# Reading the Interface of a Three-Helix Minibinder on a YCII-Related Protein

## The starting design and how it sits

The target is a YCII-related domain-containing protein from Streptomyces, and the sequence used here may be one domain of it. The binder is a small protein of three helices.

Target sequence: MHLLIYVFTEPRASAEEALEPFRQHENNDGNWVGEWDWWAEGGRWHGHLDGRNKAAASEVRGMETFPASPFGFLTLQGEWVAREFWDDNGSQKTADYEARYSQYLASVPDETVVTVVDIHS

Starting design: MLSKKEAMRILEAFDRIIDIVDEQLAKGEITPDEGERLIEEKREVAEEELKNYPAYAKDMLFFIMQQGLIVINIYRKREAQ

The two are predicted to dock like this:
Amino acid sequence: MHLLIYVFTEPRASAEEALEPFRQHENNDGNWVGEWDWWAEGGRWHGHLDGRNKAAASEVRGMETFPASPFGFLTLQGEWVAREFWDDNGSQKTADYEARYSQYLASVPDETVVTVVDIHS
Amino acid sequence: MLSKKEAMRILEAFDRIIDIVDEQLAKGEITPDEGERLIEEKREVAEEELKNYPAYAKDMLFFIMQQGLIVINIYRKREAQ
């Protein structure tokens, strides 16, 4: 299944390196952990950022994207932040997520690179 | 959760319809409006197949359908340029 994810990096940093810690694998308890089994820059979402797969955060702030927020995002600090889908109280958690995304996008340096990533899991 | 794998199979089959629509849009074989109608028709079929599964399966179906609309919107924006 595919997810629309934004990866935030410094201009010279690699989205691939930022995503690597989130590769799915079996942990020591035998549980399947991680976020992706494969990913692609753009992929199913190719052209999502006004025809591009990468843009500066300052440009993304001025875009009217559909949807207005990704399913999740990976911060400059390496934190994976995503919507929760399965909670009966999900409407509050969805609003909290969208506020967190909006505040985060507003807070990062203008030159921060936003990469649209197609996450498969 | 006994039927989770079967529900996921149905959901996965619907998700592949989005790939088919994306390919047809890329080739110019259909318009965005035609693509959206096909997605809706296939969602209705999938929803009927899922009607005896736990409610989260329908929520996931709607989520996947909304992601298909992202694809439709990308092509609509290309046409508006």

Every structure and every binding effect described here is computed, not measured in a laboratory.

In the starting model, helices 1 and 3 of the binder face the target. On helix 1, Asp15 and Asp19 form salt bridges with the target's Arg44, and Ile18 lies against the same arginine. On helix 3, Tyr56, Met60 and Phe63 meet a greasy patch that includes the target's Met1, Phe71, Phe85 and Trp86. Further along, Leu69, Ile70 and Asn73 touch the target's Phe66, while Ile74 reaches Trp45, His46 and His48. Lys77 forms a salt bridge with the target's Asp50 and hydrogen-bonds to the backbone of Glu64.

Each variant below carries one replacement, made in the best design so far.

## Helices 1 and 2, around the target's Arg44

Q: Glu49 sits on the binder's helix 2 and has no steady contact with the target. What does glutamate 49 to arginine do?

A: The variant ranks about the same, so the best design so far is unchanged. The replacement reverses the charge, but Arg49 finds no steady target contact either. The likely reason for the flat result is that this side chain is too far from the target for its charge to matter much.

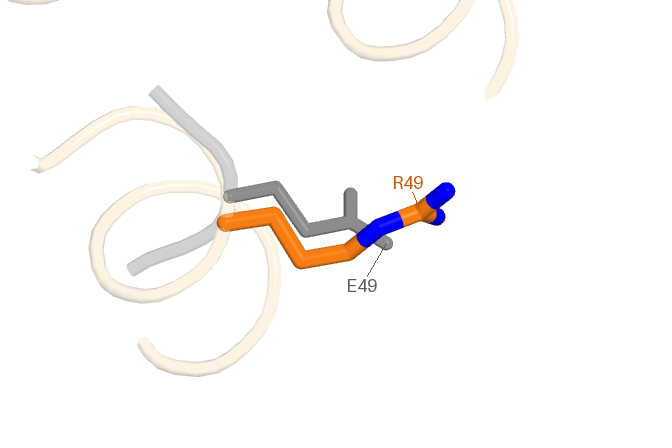
Glutamate 49 to arginine, with the old side chain in gray, the new one in orange and target residues in blue, though none is close enough to be drawn here. Each close-up shows one of several predicted models, with close polar atoms joined by dashes; the text follows the consensus of the predictions, so the two can differ.

Q: Asp15, on helix 1, holds the target's Arg44 through a salt bridge and a hydrogen bond from its own backbone. What follows from aspartate 15 to glycine?

A: This variant is predicted to bind more weakly and is not carried forward. Gly15 has no steady target contact, and the binder's Ile18 also loses Arg44. Asp22 picks up a salt bridge with that arginine, yet this does not make up the difference. Glycine has no side chain to carry a negative charge, which probably costs the design a good partner for Arg44.

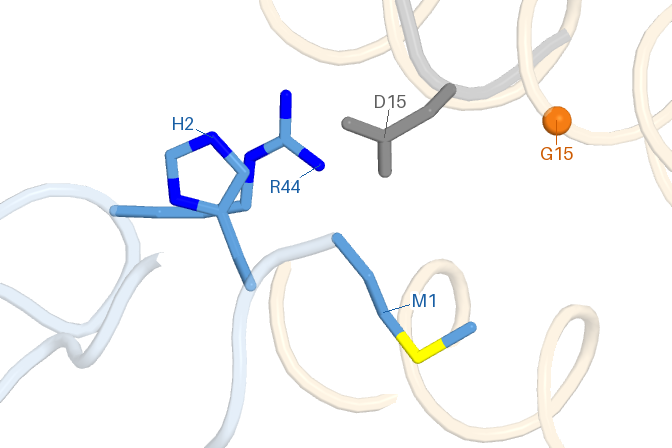
Aspartate 15 to glycine, shown with the target's Met1, His2 and Arg44.

Q: Val45 is another helix 2 residue without a steady target contact. How does valine 45 to isoleucine fare?

A: There is no clear predicted change, and the best design so far stays in place. Ile45 is slightly larger and equally nonpolar, but it does not reach the target. The binder's Met60 loses its contact with the target's Phe85, apparently at little cost. A similar side chain away from the interface would be expected to change little.

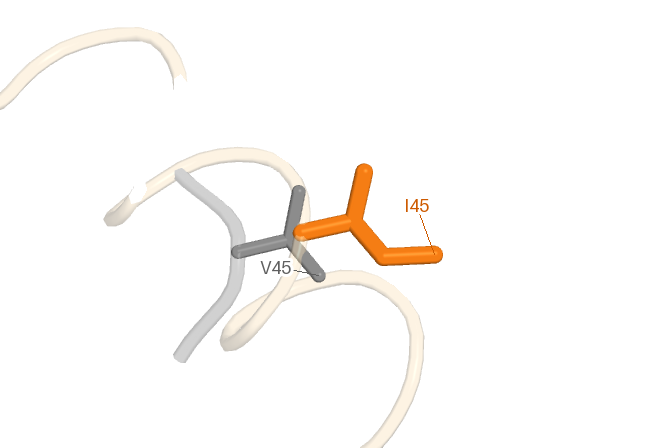
Valine 45 to isoleucine, with no target residue close enough to be drawn.

Q: Asp19 lies one helical turn beyond Asp15 and forms its own salt bridge with the target's Arg44. What does aspartate 19 to proline do?

A: It ranks worse, and the design goes back to Asp19. Pro19 makes only marginal contact with Arg44. Around it, Asp15 loses its backbone hydrogen bond to that arginine, and Ile18 and Val71 lose their contacts with it too. Proline has no charge and fits poorly inside a helix, so both the lost salt bridge and a disturbed helix may contribute.

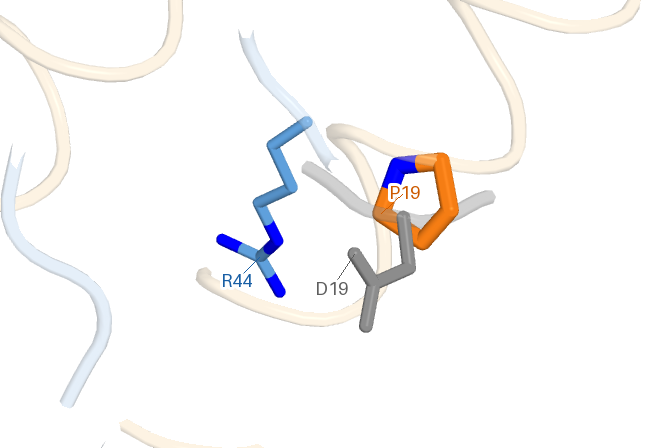
Aspartate 19 to proline, shown with the target's Arg44.

## Helix 3 near the target's Phe66 and Phe71, and the loop before it

Q: Asn73, on helix 3, rests against the target's Phe66. What happens with asparagine 73 to leucine?

A: The result is a large predicted loss, and the variant is dropped. Leu73 still touches Phe66, and the binder's Asp19 even gains a hydrogen bond to the target's His2. However, Val71 loses the target's Trp45, and Lys77 loses its hydrogen bond to the backbone of Glu64. Those losses may contribute, but the contacts alone do not explain so large a drop.

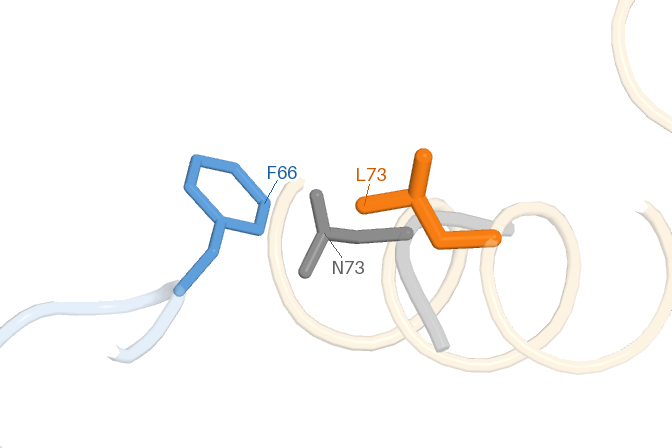
Asparagine 73 to leucine, shown with the target's Phe66.

Q: Gln66 is on helix 3 and has no steady contact with the target, although aromatic residues lie nearby. What does glutamine 66 to leucine do?

A: The variant is predicted to bind more tightly and becomes the best design so far. Leu66 now sits against the target's Phe71. Elsewhere, Phe63 gains Trp86, and Gln67 gains contact with His2 and a hydrogen bond to Arg44, while Met60 loses Phe85 and Val71 loses Trp45. A nonpolar side chain probably suits this aromatic surface better than a polar one.

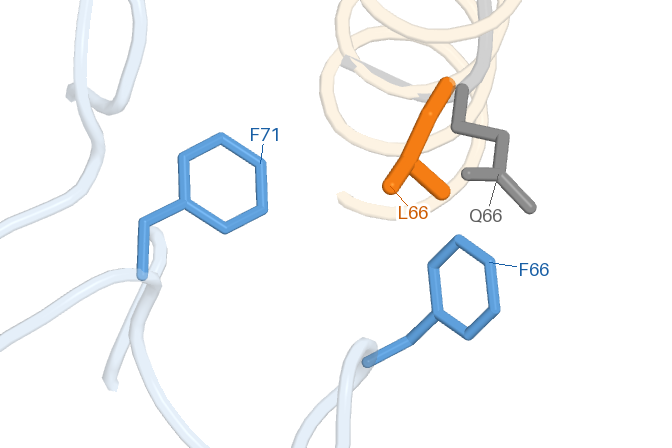
Glutamine 66 to leucine, shown with the target's Phe66 and Phe71.

Q: With Leu66 in place, position 73 is still asparagine and still touches the target's Phe66. What does asparagine 73 to arginine bring?

A: A predicted loss, so Asn73 is kept. Arg73 holds the contact with Phe66, and the binder's Leu66 gains one with the same residue. Lys77 again loses its hydrogen bond to the backbone of the target's Glu64, as it does with leucine at position 73. That shared loss may be part of the reason, since both larger side chains keep Phe66 and still rank worse.

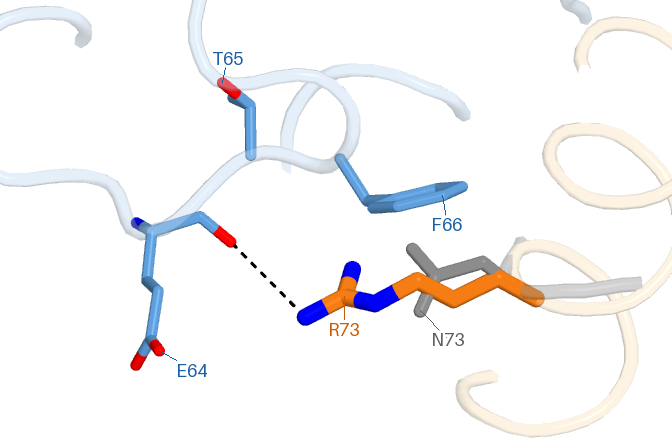
Asparagine 73 to arginine, shown with the target's Glu64, Thr65 and Phe66.

Q: Tyr53 lies in the loop before helix 3, without a steady target contact. What is the effect of tyrosine 53 to phenylalanine?

A: It ranks about level with the best design so far, which is left as it was. The replacement removes a hydroxyl group and keeps the aromatic ring, and Phe53 does not reach the target. Leu66 gains contact with the target's Phe66, without a clear predicted benefit. The hydroxyl is probably not doing important work for binding.

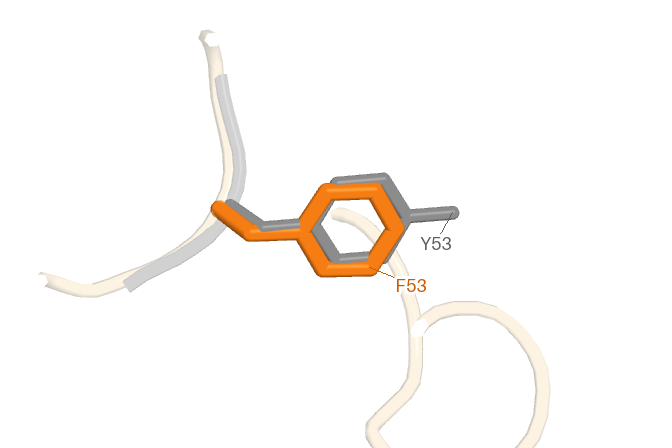
Tyrosine 53 to phenylalanine, with no target residue close enough to be drawn.

Q: Leu66 now rests against the target's Phe71. What does leucine 66 to valine do?

A: The shorter side chain ranks worse, and Leu66 stays. Val66 still touches Phe71, and no other contact is seen to change. Both residues are nonpolar, so size is the plainer difference: valine is smaller and probably covers less of the aromatic surface.

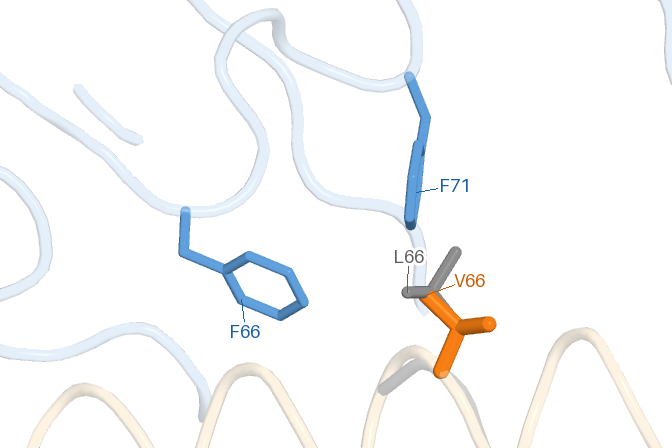
Leucine 66 to valine, shown with the target's Phe66 and Phe71.

## The middle of helix 3 and its neighbor on helix 1

Q: Ile70, in the middle of helix 3, touches the target's Trp45, Phe66, Pro67 and Phe71. What does isoleucine 70 to phenylalanine do?

A: The variant is predicted to bind much more weakly, and it is set aside. The binder shifts on the target. Phe70 keeps Trp45 and adds His46 and His48, but leaves Phe66, Pro67 and Phe71. Lys4 and Ala7 gain Trp86, and Met8 gains Met1, while Phe63 loses both of those target residues and Leu66 loses Phe71. The larger ring probably does not fit in the space isoleucine occupied.

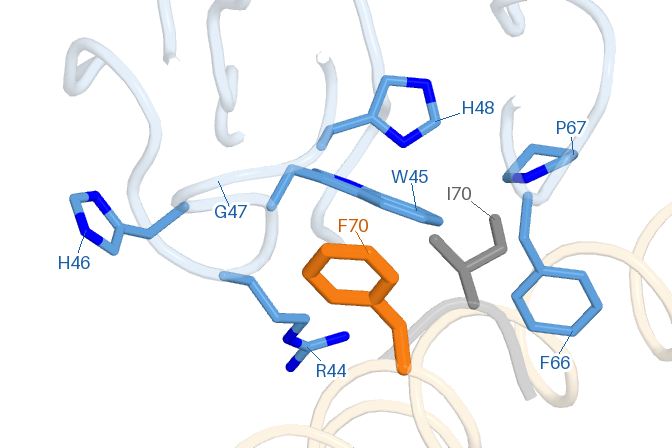
Isoleucine 70 to phenylalanine, shown with the target's Arg44, Trp45, His46, Gly47, His48, Phe66 and Pro67.

Q: Ile18, on helix 1, lies against the target's Arg44. How does isoleucine 18 to phenylalanine rank?

A: Far worse, so isoleucine is retained. Phe18 still touches Arg44, and Val71 gains the target's Trp45. Against that, Phe63 loses Trp86, and Gln67 loses both its contact with His2 and its hydrogen bond to Arg44. The bulkier ring may push neighboring contacts out of place.

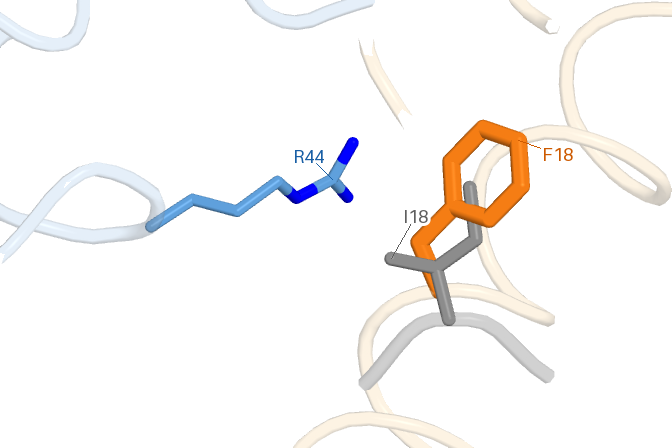
Isoleucine 18 to phenylalanine, shown with the target's Arg44.

Q: Position 70 can also be made smaller. What does isoleucine 70 to alanine do?

A: It brings a predicted gain and becomes the new best design so far. Ala70 keeps only the target's Phe66, and the binder again shifts. Lys4, Ala7 and Met8 now meet Trp86, while Phe63 gives up Met1, Leu3 and Trp86. A small side chain may let the helices settle more favorably. Still, Lys4 and Ala7 also reach Trp86 in the phenylalanine variant, so those two contacts cannot by themselves explain the gain.

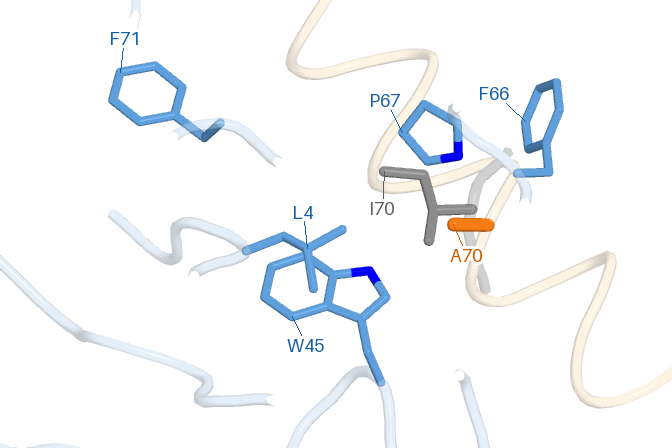
Isoleucine 70 to alanine, shown with the target's Leu4, Trp45, Phe66, Pro67 and Phe71.

## Along helix 1, from the target's Trp86 to Arg44

Q: In the shifted position, Lys4 near the start of helix 1 touches the target's Trp86. What does lysine 4 to arginine change?

A: Very little: the two rank about the same, and Lys4 remains. Arg4 keeps the contact with Trp86. Both side chains are long and positively charged, which probably explains why they are interchangeable here.

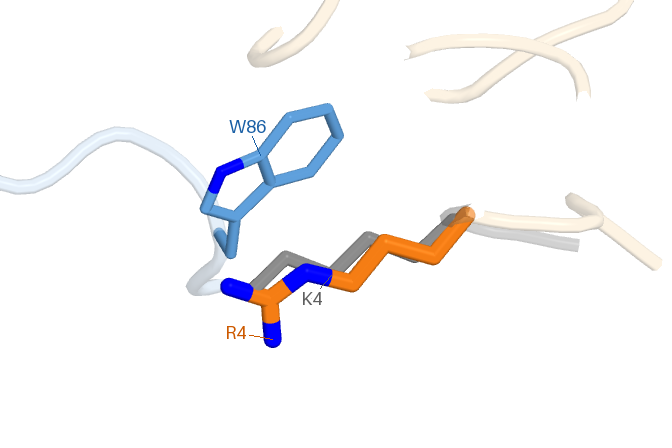
Lysine 4 to arginine, shown with the target's Trp86.

Q: Asp19 now hydrogen-bonds to the target's His2 as well as forming its salt bridge with Arg44. What does aspartate 19 to serine do?

A: Predicted binding is about unchanged, and Asp19 is kept. Ser19 loses the salt bridge and the bond to His2 but hydrogen-bonds to Arg44. A small polar side chain seems able to stand in for the charged one here, perhaps because that hydrogen bond remains.

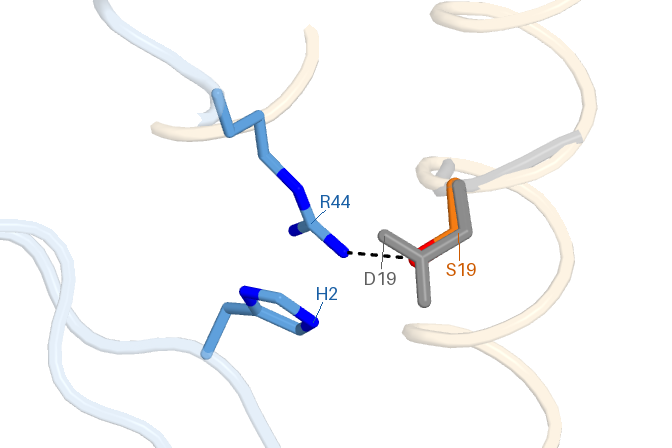
Aspartate 19 to serine, shown with the target's His2 and Arg44.

Q: Ile18 still lies against the target's Arg44. What comes of isoleucine 18 to asparagine?

A: A predicted loss, and the best design so far keeps its isoleucine. Asn18 has only a slight contact with Arg44, and Asp15 loses its backbone hydrogen bond to that residue. Asparagine is polar and probably makes a poorer nonpolar contact with the long arginine side chain.

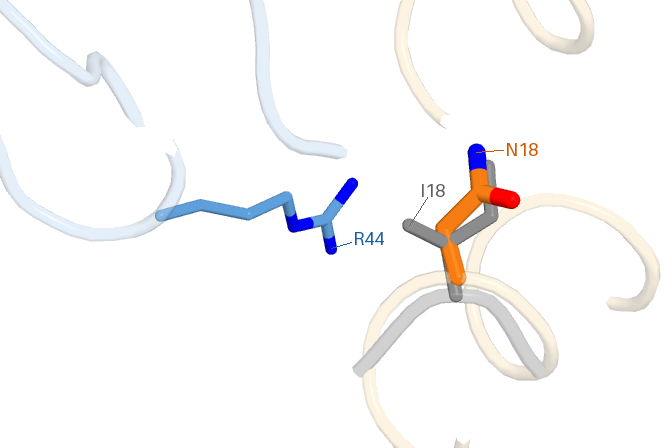
Isoleucine 18 to asparagine, shown with the target's Arg44.

Q: Asp22, further along helix 1, is only marginally in touch with the target's Arg44. What does aspartate 22 to asparagine do?

A: The variant ranks about the same, and Asp22 stays. Asn22 has the same marginal contact. Removing the negative charge probably matters little because the residue hardly engages Arg44 in this pose.

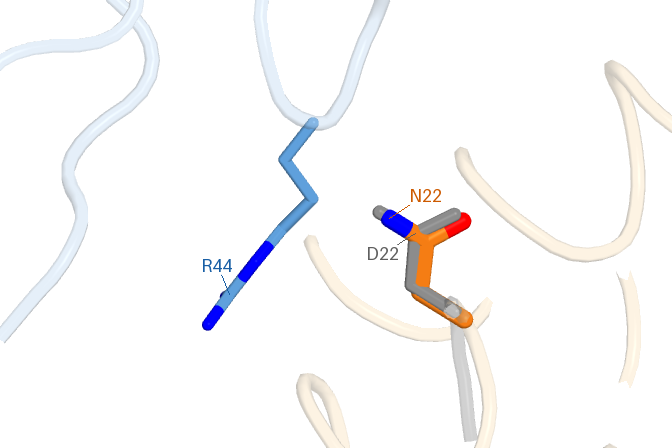
Aspartate 22 to asparagine, shown with the target's Arg44.

## The best design overall

The best design overall is the one carrying glutamine 66 to leucine and isoleucine 70 to alanine. It ranks far better than the starting design in the predictions.

Final design: MLSKKEAMRILEAFDRIIDIVDEQLAKGEITPDEGERLIEEKREVAEEELKNYPAYAKDMLFFIMLQGLAVINIYRKREAQ

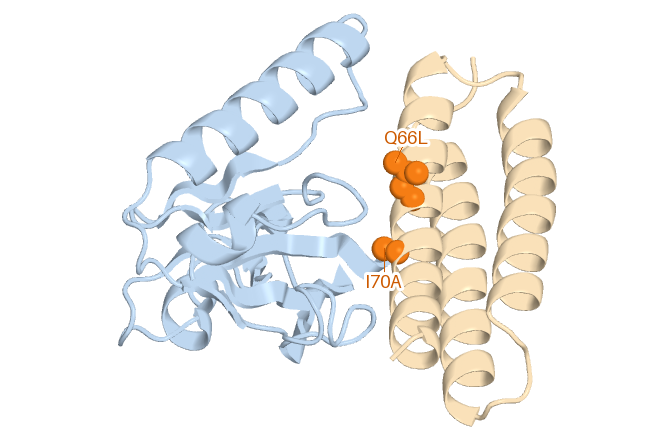
The whole final complex, with the target in pale blue, the binder in pale orange and the side chains that differ from the start as orange spheres.

## What this target wants from a binder

The predictions favor a binder that offers nonpolar side chains to the target's aromatic patch and negative charge to its Arg44. On helix 3, position 66 favors leucine over both glutamine and the smaller valine. Position 70 favors alanine over isoleucine, with phenylalanine far behind, so bulk is best avoided there. Position 73 favors asparagine over leucine or arginine, for reasons the contacts only partly show.

On helix 1, position 15 favors aspartate over glycine, and position 18 favors isoleucine over a bulky aromatic or a polar asparagine. Position 19 appears to accept aspartate or serine but not proline, although proline was tried in an earlier version of the design. Position 4 accepts lysine or arginine against Trp86. In the final model, Tyr56, Met60 and Phe63 also cover much of the greasy patch, but no replacement tests them.

Positions 22, 45, 49 and 53 show little predicted effect for the single replacement tried at each, so they look like poor places to seek tighter binding. The broader lesson is to match size as well as polarity: a new side chain can keep its own contact and still cost the design elsewhere.